Side-chain swaps in a minibinder against a Tsukamurella YbaB/EbfC protein

A methionine partway along a helix marks the center of this site, with two phenylalanines nearby and charged residues toward the edges. It belongs to the target, a YbaB/EbfC DNA-binding family protein from Tsukamurella. Every structure and outcome here is a computed prediction, and none has been tested at the bench.

Target sequence: MSAEMDRIEARVVHQLGVMRTASEDLDEVRVTVSSPDGSVRVELDGVCALVGLTLTPAALRLDGAVLGRRIVDTCAVAAREVAARRGAVMERFHTDFAEPGSESPVRASNF

Starting minibinder, 86 residues: SEEEKRVLKEVKKFEKRVKKLRKRLKEARKNPKVSKKRVKGYEKSLDEVNQMLNAIKKNPSFYKTFEAAIDITLNALEIKVKKFEQ

Co-folded model of the target and the binder:
Amino acid sequence: MSAEMDRIEARVVHQLGVMRTASEDLDEVRVTVSSPDGSVRVELDGVCALVGLTLTPAALRLDGAVLGRRIVDTCAVAAREVAARRGAVMERFHTDFAEPGSESPVRASNF
Amino acid sequence: SEEEKRVLKEVKKFEKRVKKLRKRLKEARKNPKVSKKRVKGYEKSLDEVNQMLNAIKKNPSFYKTFEAAIDITLNALEIKVKKFEQ
């Protein structure tokens, strides 16, 4: 069996593994952020759907308009973090997918 | 949504390529010169491609991320299967 065919086979196995890891990492993105005073805590998933909301007694004493703005502001912070985490996964994916069947799991030049 | 429908159509095209490759591998197993261990390995690779396609069907936003990678992987498998037929 040719060495060329063996190299192609190893590349396929590597690329499938990298795709699986990236898919799992994207599915697992969850971000939890609290407002600066700790009165509001939100949890967003990887597509910025609100999956958790926690209000302290201090939050429940706020005027409704103030509470609403705090929730929105806290979600905005969380959404920026979701985007950052997705970006990091995408960067690792593109780097790892381009590697030609690397035996080294660590990239020393990537600081 | 319309975007999700478009993604599902593209996934079906990939599924057809996988199905065609499975049939070609099944025929290749009948040739005694073809390694049964390699055929099994390629079938496992096609299973993994199907798992990725299923993940895309579950979350269509993954399509743009993985489309080119799936195409590249299937092209490589098609080359290897073609060699079995020669």
């Amino acid at each position: 069996m040719s060495a060329e065919m063996d190299r192609i086979e190893a590349r396929v196995v590597h690329q499938l593994g990298v795709m699986r890891t990236a898919s799992e990492d994207l599915d697992e993105v969850r971000v939890t952020v609290s407002s600066p005073d700790g009165s509001v805590r939100v949890e967003l998933d990887g597509v910025c759907a609100l999956v958790g909301l926690t209000l302290t007694p201090a939050a429940l004493r706020l005027d409704g308009a103030v509470l609403g703005r705090r929730i929105v502001d806290t979600c905005a912070v969380a959404a920026r973090e979701v985007a950052a985490r997705r970006g990091a996964v995408m960067e690792r994916f593109h780097t790892d997918f381009a590697e030609p069947g690397s035996e080294s799991p660590v990239r020393a030049s990537n600081f | 949504s319309e975007e999700e429908k478009r993604v599902l159509k593209e996934v079906k095209k990939f599924e057809k390529r996988v199905k065609k490759l499975r049939k070609r591998l099944k025929e290749a197993r009948k040739n005694p010169k073809v390694s049964k261990k390699r055929v099994k390995g390629y079938e496992k690779s096609l299973d993994e491609v199907n798992q990725m396609l299923n993940a895309i069907k579950k979350n269509p936003s993954f399509y743009k991320t993985f489309e080119a990678a799936i195409d590249i992987t299937l092209n490589a498998l098609e080359i290897k299967v073609k060699k079995f037929e020669q």

The binder uses its second and third helices, and its M52, F66, A69 and T73 gather around that methionine, target M19. Each round changes the running best, initially the starting design. Swaps are always in the binder, and target residues are labeled as such.

After S to D at position 61, the binder is predicted to hold the target more loosely than the running best does. S61, on the third helix, only grazes target R86. An aspartate might seem a natural partner for arginine, but the variant has no reliable modelled pose, so the cause is unclear. S61 stays.

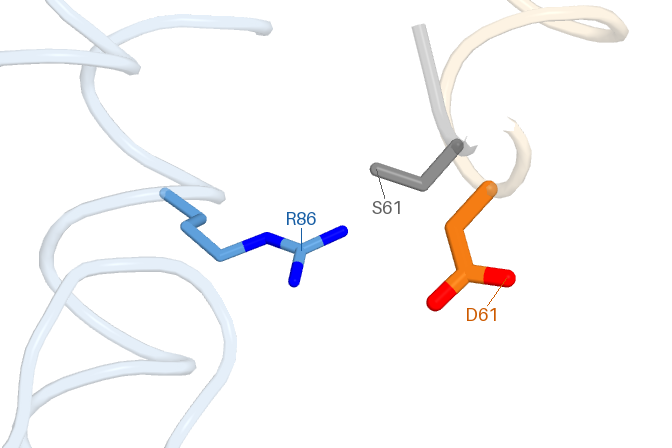
S to D at position 61 beside target R86, with the old side chain gray, the new one orange and target residues blue. The close-ups each come from a single predicted structure, whose polar contacts are dashed; the description keeps to bonds found in a majority of the models.

Round two combines A to S at position 69 with T to V at position 73, and predicted target engagement improves greatly. Both sit mid-interface on the third helix. S69 keeps alanine's contacts with target M19 and F97. V73 still rests on target L16 but trades target M19 for F97, while binder L77 leaves target V12. Replacing threonine's hydroxyl with a methyl plausibly suits this greasy patch, though this round alone cannot separate the swaps. The pair becomes the running best.

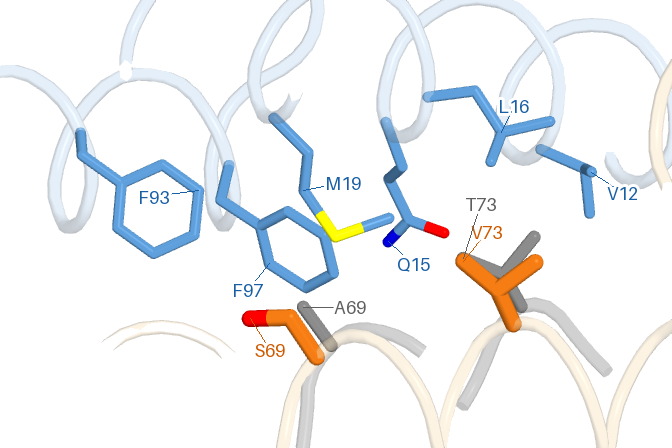
A to S at position 69 and T to V at position 73, with target V12, Q15, L16, M19, F93 and F97.

Let's talk about S to K at position 69. It is predicted to hurt binding badly. Serine fits against target M19 and F97, whereas the lysine variant cannot be placed with confidence. There is probably too little room for a long side chain, let alone a charged one.

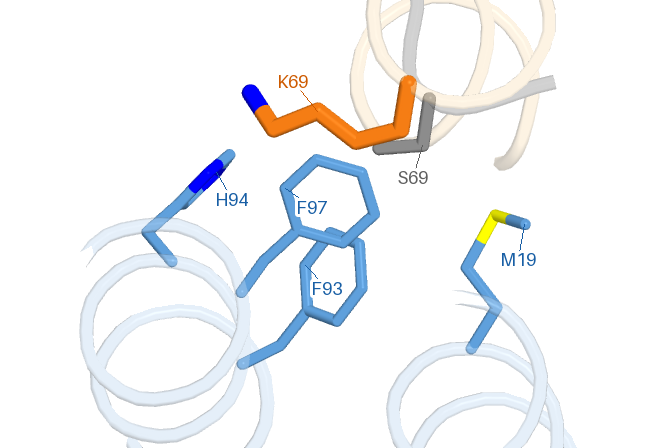
S to K at position 69, with target M19, F93, H94 and F97.

The variant with R to H at position 38 is likely to bind about as well as the running best. R38, on the second helix, touches target M1 and forms salt bridges with target D6 and E9. Histidine offers just a hydrogen bond to target D6, and binder Y42 loses its bond to target E9. New packing of binder L77 on target V12 and binder F84 on target M5 may compensate. R38 stays.

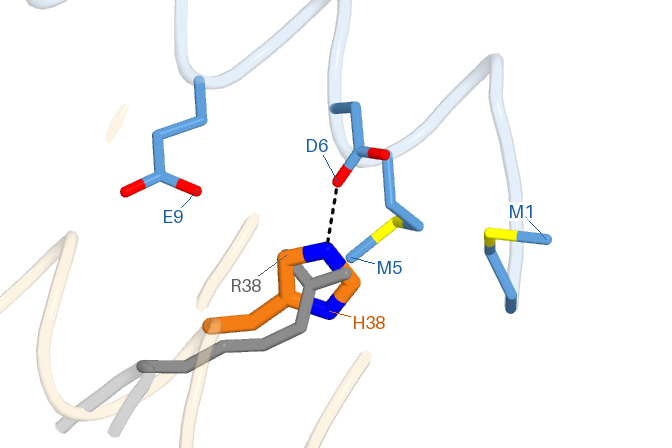
R to H at position 38, with target M1, M5, D6 and E9.

With V to K at position 73, the design is predicted to be a far weaker binder than the running best. Valine lies against target L16 and F97, and no trustworthy pose emerges with lysine. Burying a charge among those nonpolar side chains is the likely cost.

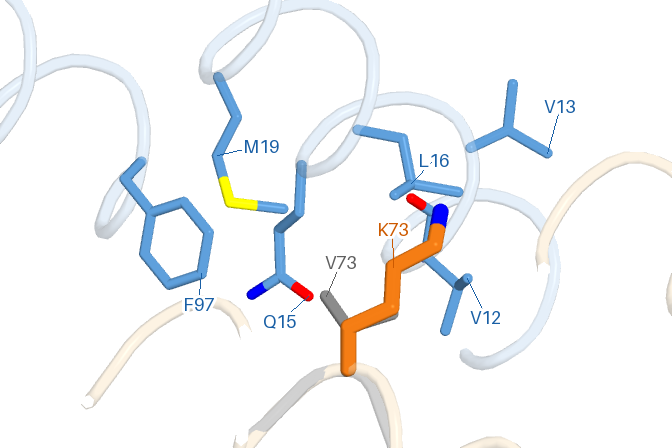
V to K at position 73, laid onto the earlier design's pose, with target V12, V13, Q15, L16, M19 and F97.

After S to A at position 69, the binder is expected to hold on about as tightly as the running best does. Either small residue touches target M19 and F97, and S69 is kept. Because this undoes half of round two at no evident cost, it points to V73 as the source of that gain.

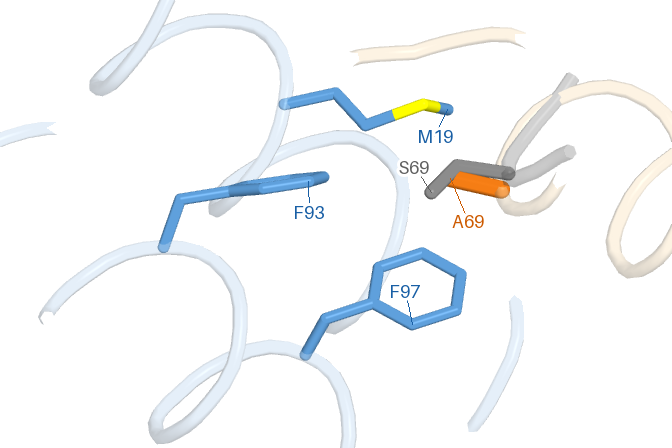
S to A at position 69, with target M19, F93 and F97.

The predicted effect of E to L at position 48 is a large drop in target engagement. E48, on the second helix, leans on target L16 and pairs with the charge of target R20. Leucine cannot make that pairing, which may matter, but its pose is too uncertain to tell. E48 stays.

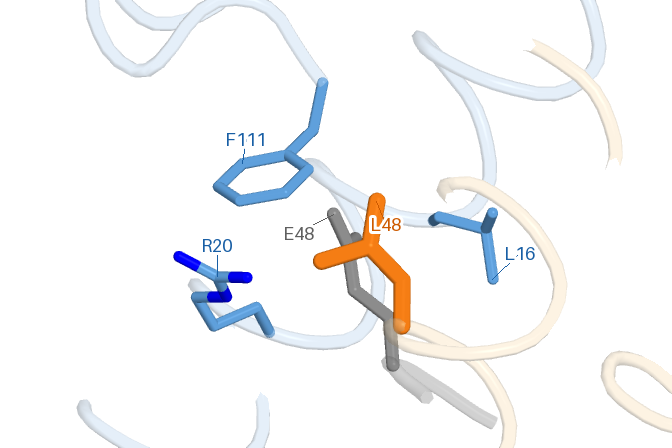
E to L at position 48, with target L16, R20 and F111.

Now take F to N at position 62. It is predicted to help binding. Early in the third helix, F62 lies against target L26 and D27, while asparagine instead hydrogen-bonds to target R86. A small polar group may suit this charged rim better than an aromatic ring. N62 joins the running best.

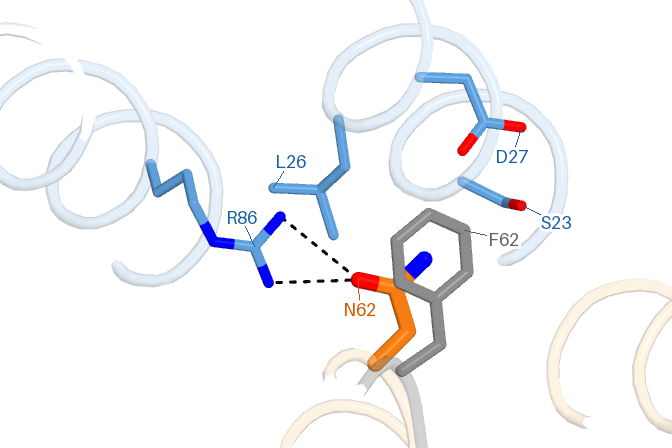
F to N at position 62, with target S23, L26, D27 and R86.

On this new background, the variant with S to A at position 69 is likely to bind about as well as the running best. Contacts with target M19 and F97 again survive, suggesting that the serine hydroxyl adds little. S69 stays.

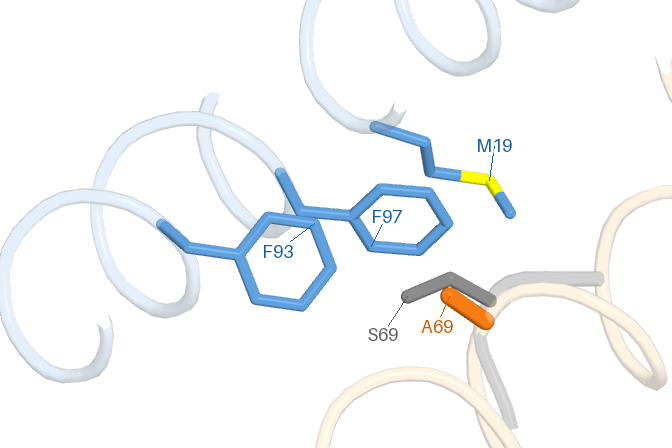
S to A at position 69, with target M19, F93 and F97.

Retried alongside N62, R to H at position 38 is about level with the running best in predicted binding. Salt bridges to target D6 and E9 give way to a hydrogen bond with target D6, and binder Y42 again loses its bond to target E9. No new packing appears this time, so those bridges seem dispensable. R38 is retained.

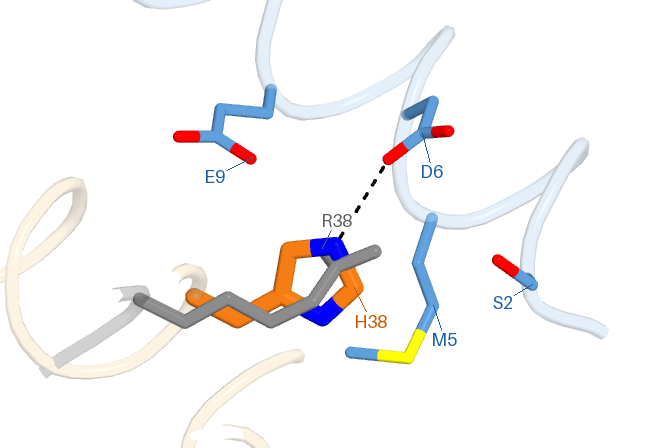
R to H at position 38, with target S2, M5, D6 and E9.

After I to W at position 70, the modelled binder holds on far more loosely than the running best does. Both residues touch target M19, but the surroundings shift. Binder V49 picks up target L16, binder M52 moves from target S23 to R20, and binder T65 and F66 lose target F93 and L26 respectively. The bulky indole probably disturbs how the helices seat.

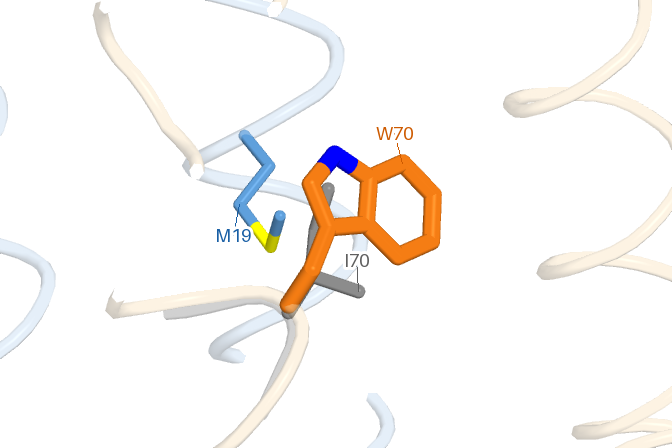
I to W at position 70, with target M19.

For S to F at position 69, computed target engagement falls sharply. The ring reaches target F93, H94 and F97 but gives up serine's contact with target M19. Binder T65 comes off target F93 and binder K80 stops packing against target E9, although binder R38 gains target M5. As with lysine, size looks like the problem.

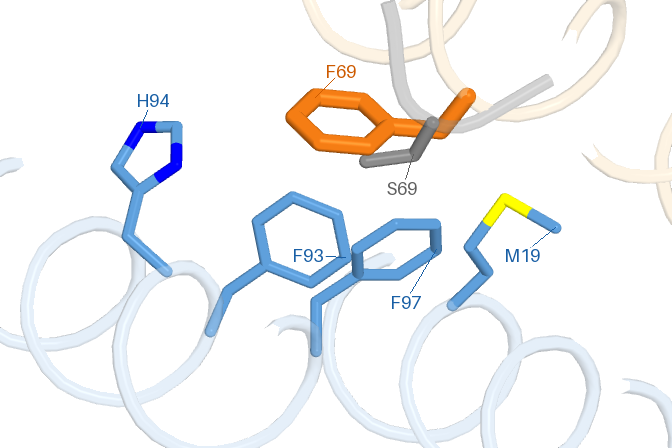
S to F at position 69, with target M19, F93, H94 and F97.

Consider V to M at position 73. It is predicted to hurt binding. Methionine keeps valine's contacts with target L16 and F97 and adds target Q15 and M19, while binder S69 shifts from target M19 to F93. The longer chain may crowd the center, so touching more does not mean fitting better. V73 stays.

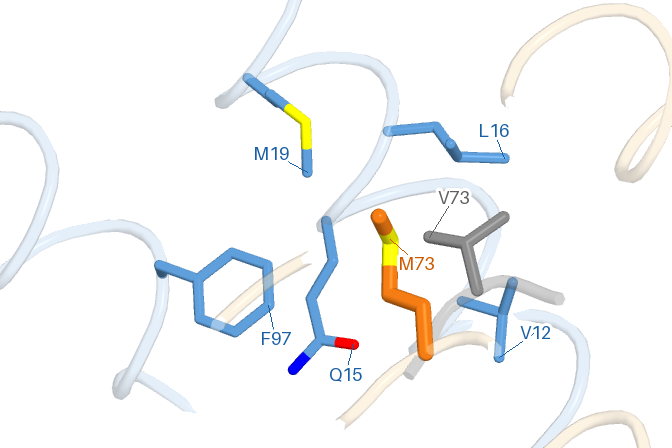
V to M at position 73, with target V12, Q15, L16, M19 and F97.

The variant with A to R at position 76 is likely to bind about as well as the running best. Alanine, on the third helix, scarcely reaches target V12. Arginine lies along target R11 and V12 but brings two positive charges together, perhaps cancelling the benefit. A76 stays.

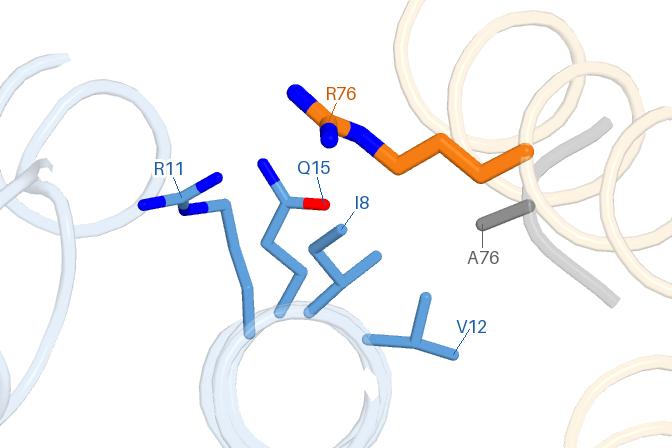
A to R at position 76, with target I8, R11, V12 and Q15.

With K to Y at position 80, the design is predicted to be a stronger binder than the running best. Late in the third helix, tyrosine covers target M5, I8 and E9 as lysine does and adds a hydrogen bond to target E9, which binder Y42 lets go of. Binder R38 gains target M5, binder V73 gains target Q15, and binder K83 forms a salt bridge with target E4. A ring with a polar tip seems well matched to this partly greasy, partly acidic surface. Y80 is carried forward.

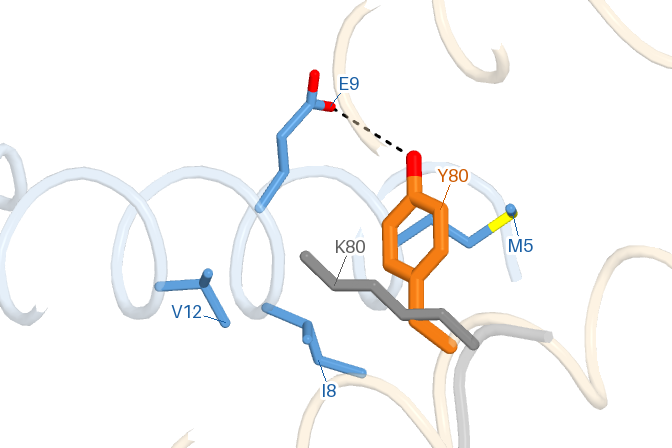
K to Y at position 80, with target M5, I8, E9 and V12.

After E to D at position 48 and I to K at position 70, the binder is predicted to hold on far more loosely than the running best does. E48 at this stage touches only target L16, and D48 keeps that contact while adding a salt bridge to target R20. K70, like isoleucine, meets target M19. Binder R38 and Y80 lose their polar links to target E9, binder M52 leaves target S23, and binder K44 comes near the like charge of target R20. A charge beside target M19 is a reasonable suspect, but neither swap is isolated. Both are dropped.

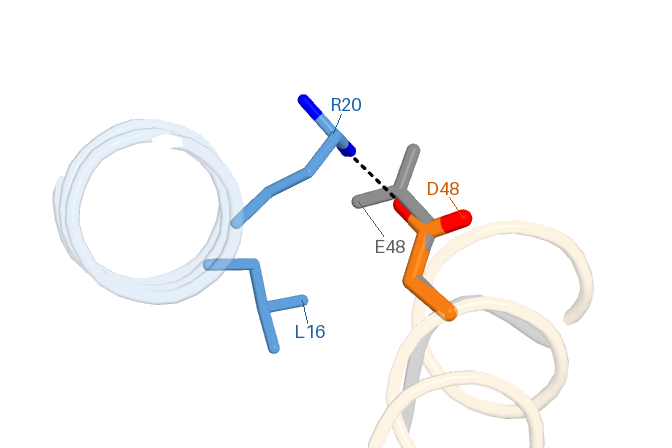
E to D at position 48, with target L16 and R20.

For I to M at position 72, predicted target engagement is comparable to the running best. Both side chains rest on target F97, so either nonpolar residue seems adequate. Binder I79 gains target I8 without evident benefit, and I72 stays.

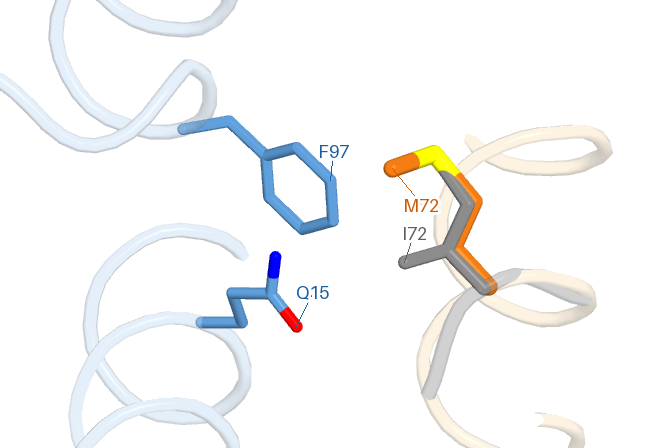
I to M at position 72, with target Q15 and F97.

Let's look at F to E at position 84. It is predicted to hurt binding. Near the binder's end, both residues touch target M5, but a carboxylate is presumably a poorer partner for methionine than a ring is. Binder R38 also loses its salt bridge to target E9, and binder I70 and V73 lose target M19 and Q15 respectively. F84 stays.

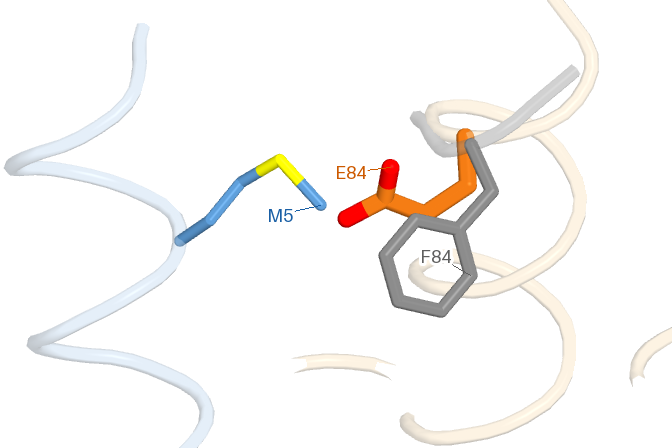
F to E at position 84, with target M5.

The best design of the series carries N62, S69, V73 and Y80. Its interface is confidently modelled, and it is predicted to bind far better than the start.

Final sequence: SEEEKRVLKEVKKFEKRVKKLRKRLKEARKNPKVSKKRVKGYEKSLDEVNQMLNAIKKNPSNYKTFEASIDIVLNALEIYVKKFEQ

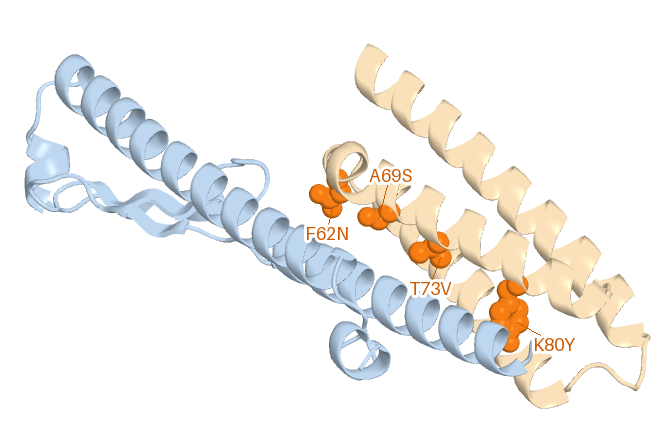
The whole final complex, with the target pale blue, the binder pale orange and side chains that differ from the start as orange spheres.

For this target, the predictions favor a snug, uncharged center against target L16, M19, F93 and F97. In the binder, that means compact, nonpolar valine at 73, alanine or serine at 69, isoleucine at 70, and isoleucine or methionine at 72. Binder M52 and F66 also pack here, though neither is varied. At the rims, the predictions favor asparagine at 62 toward target R86, tyrosine at 80 across target M5, I8 and E9, and keeping glutamate at 48 and phenylalanine at 84. Positions 38 and 76 tolerate the alternatives tried. The models argue against extra bulk at 69, 70 or 73, lysine in the center, leucine at 48, and acidic side chains at 61 or 84.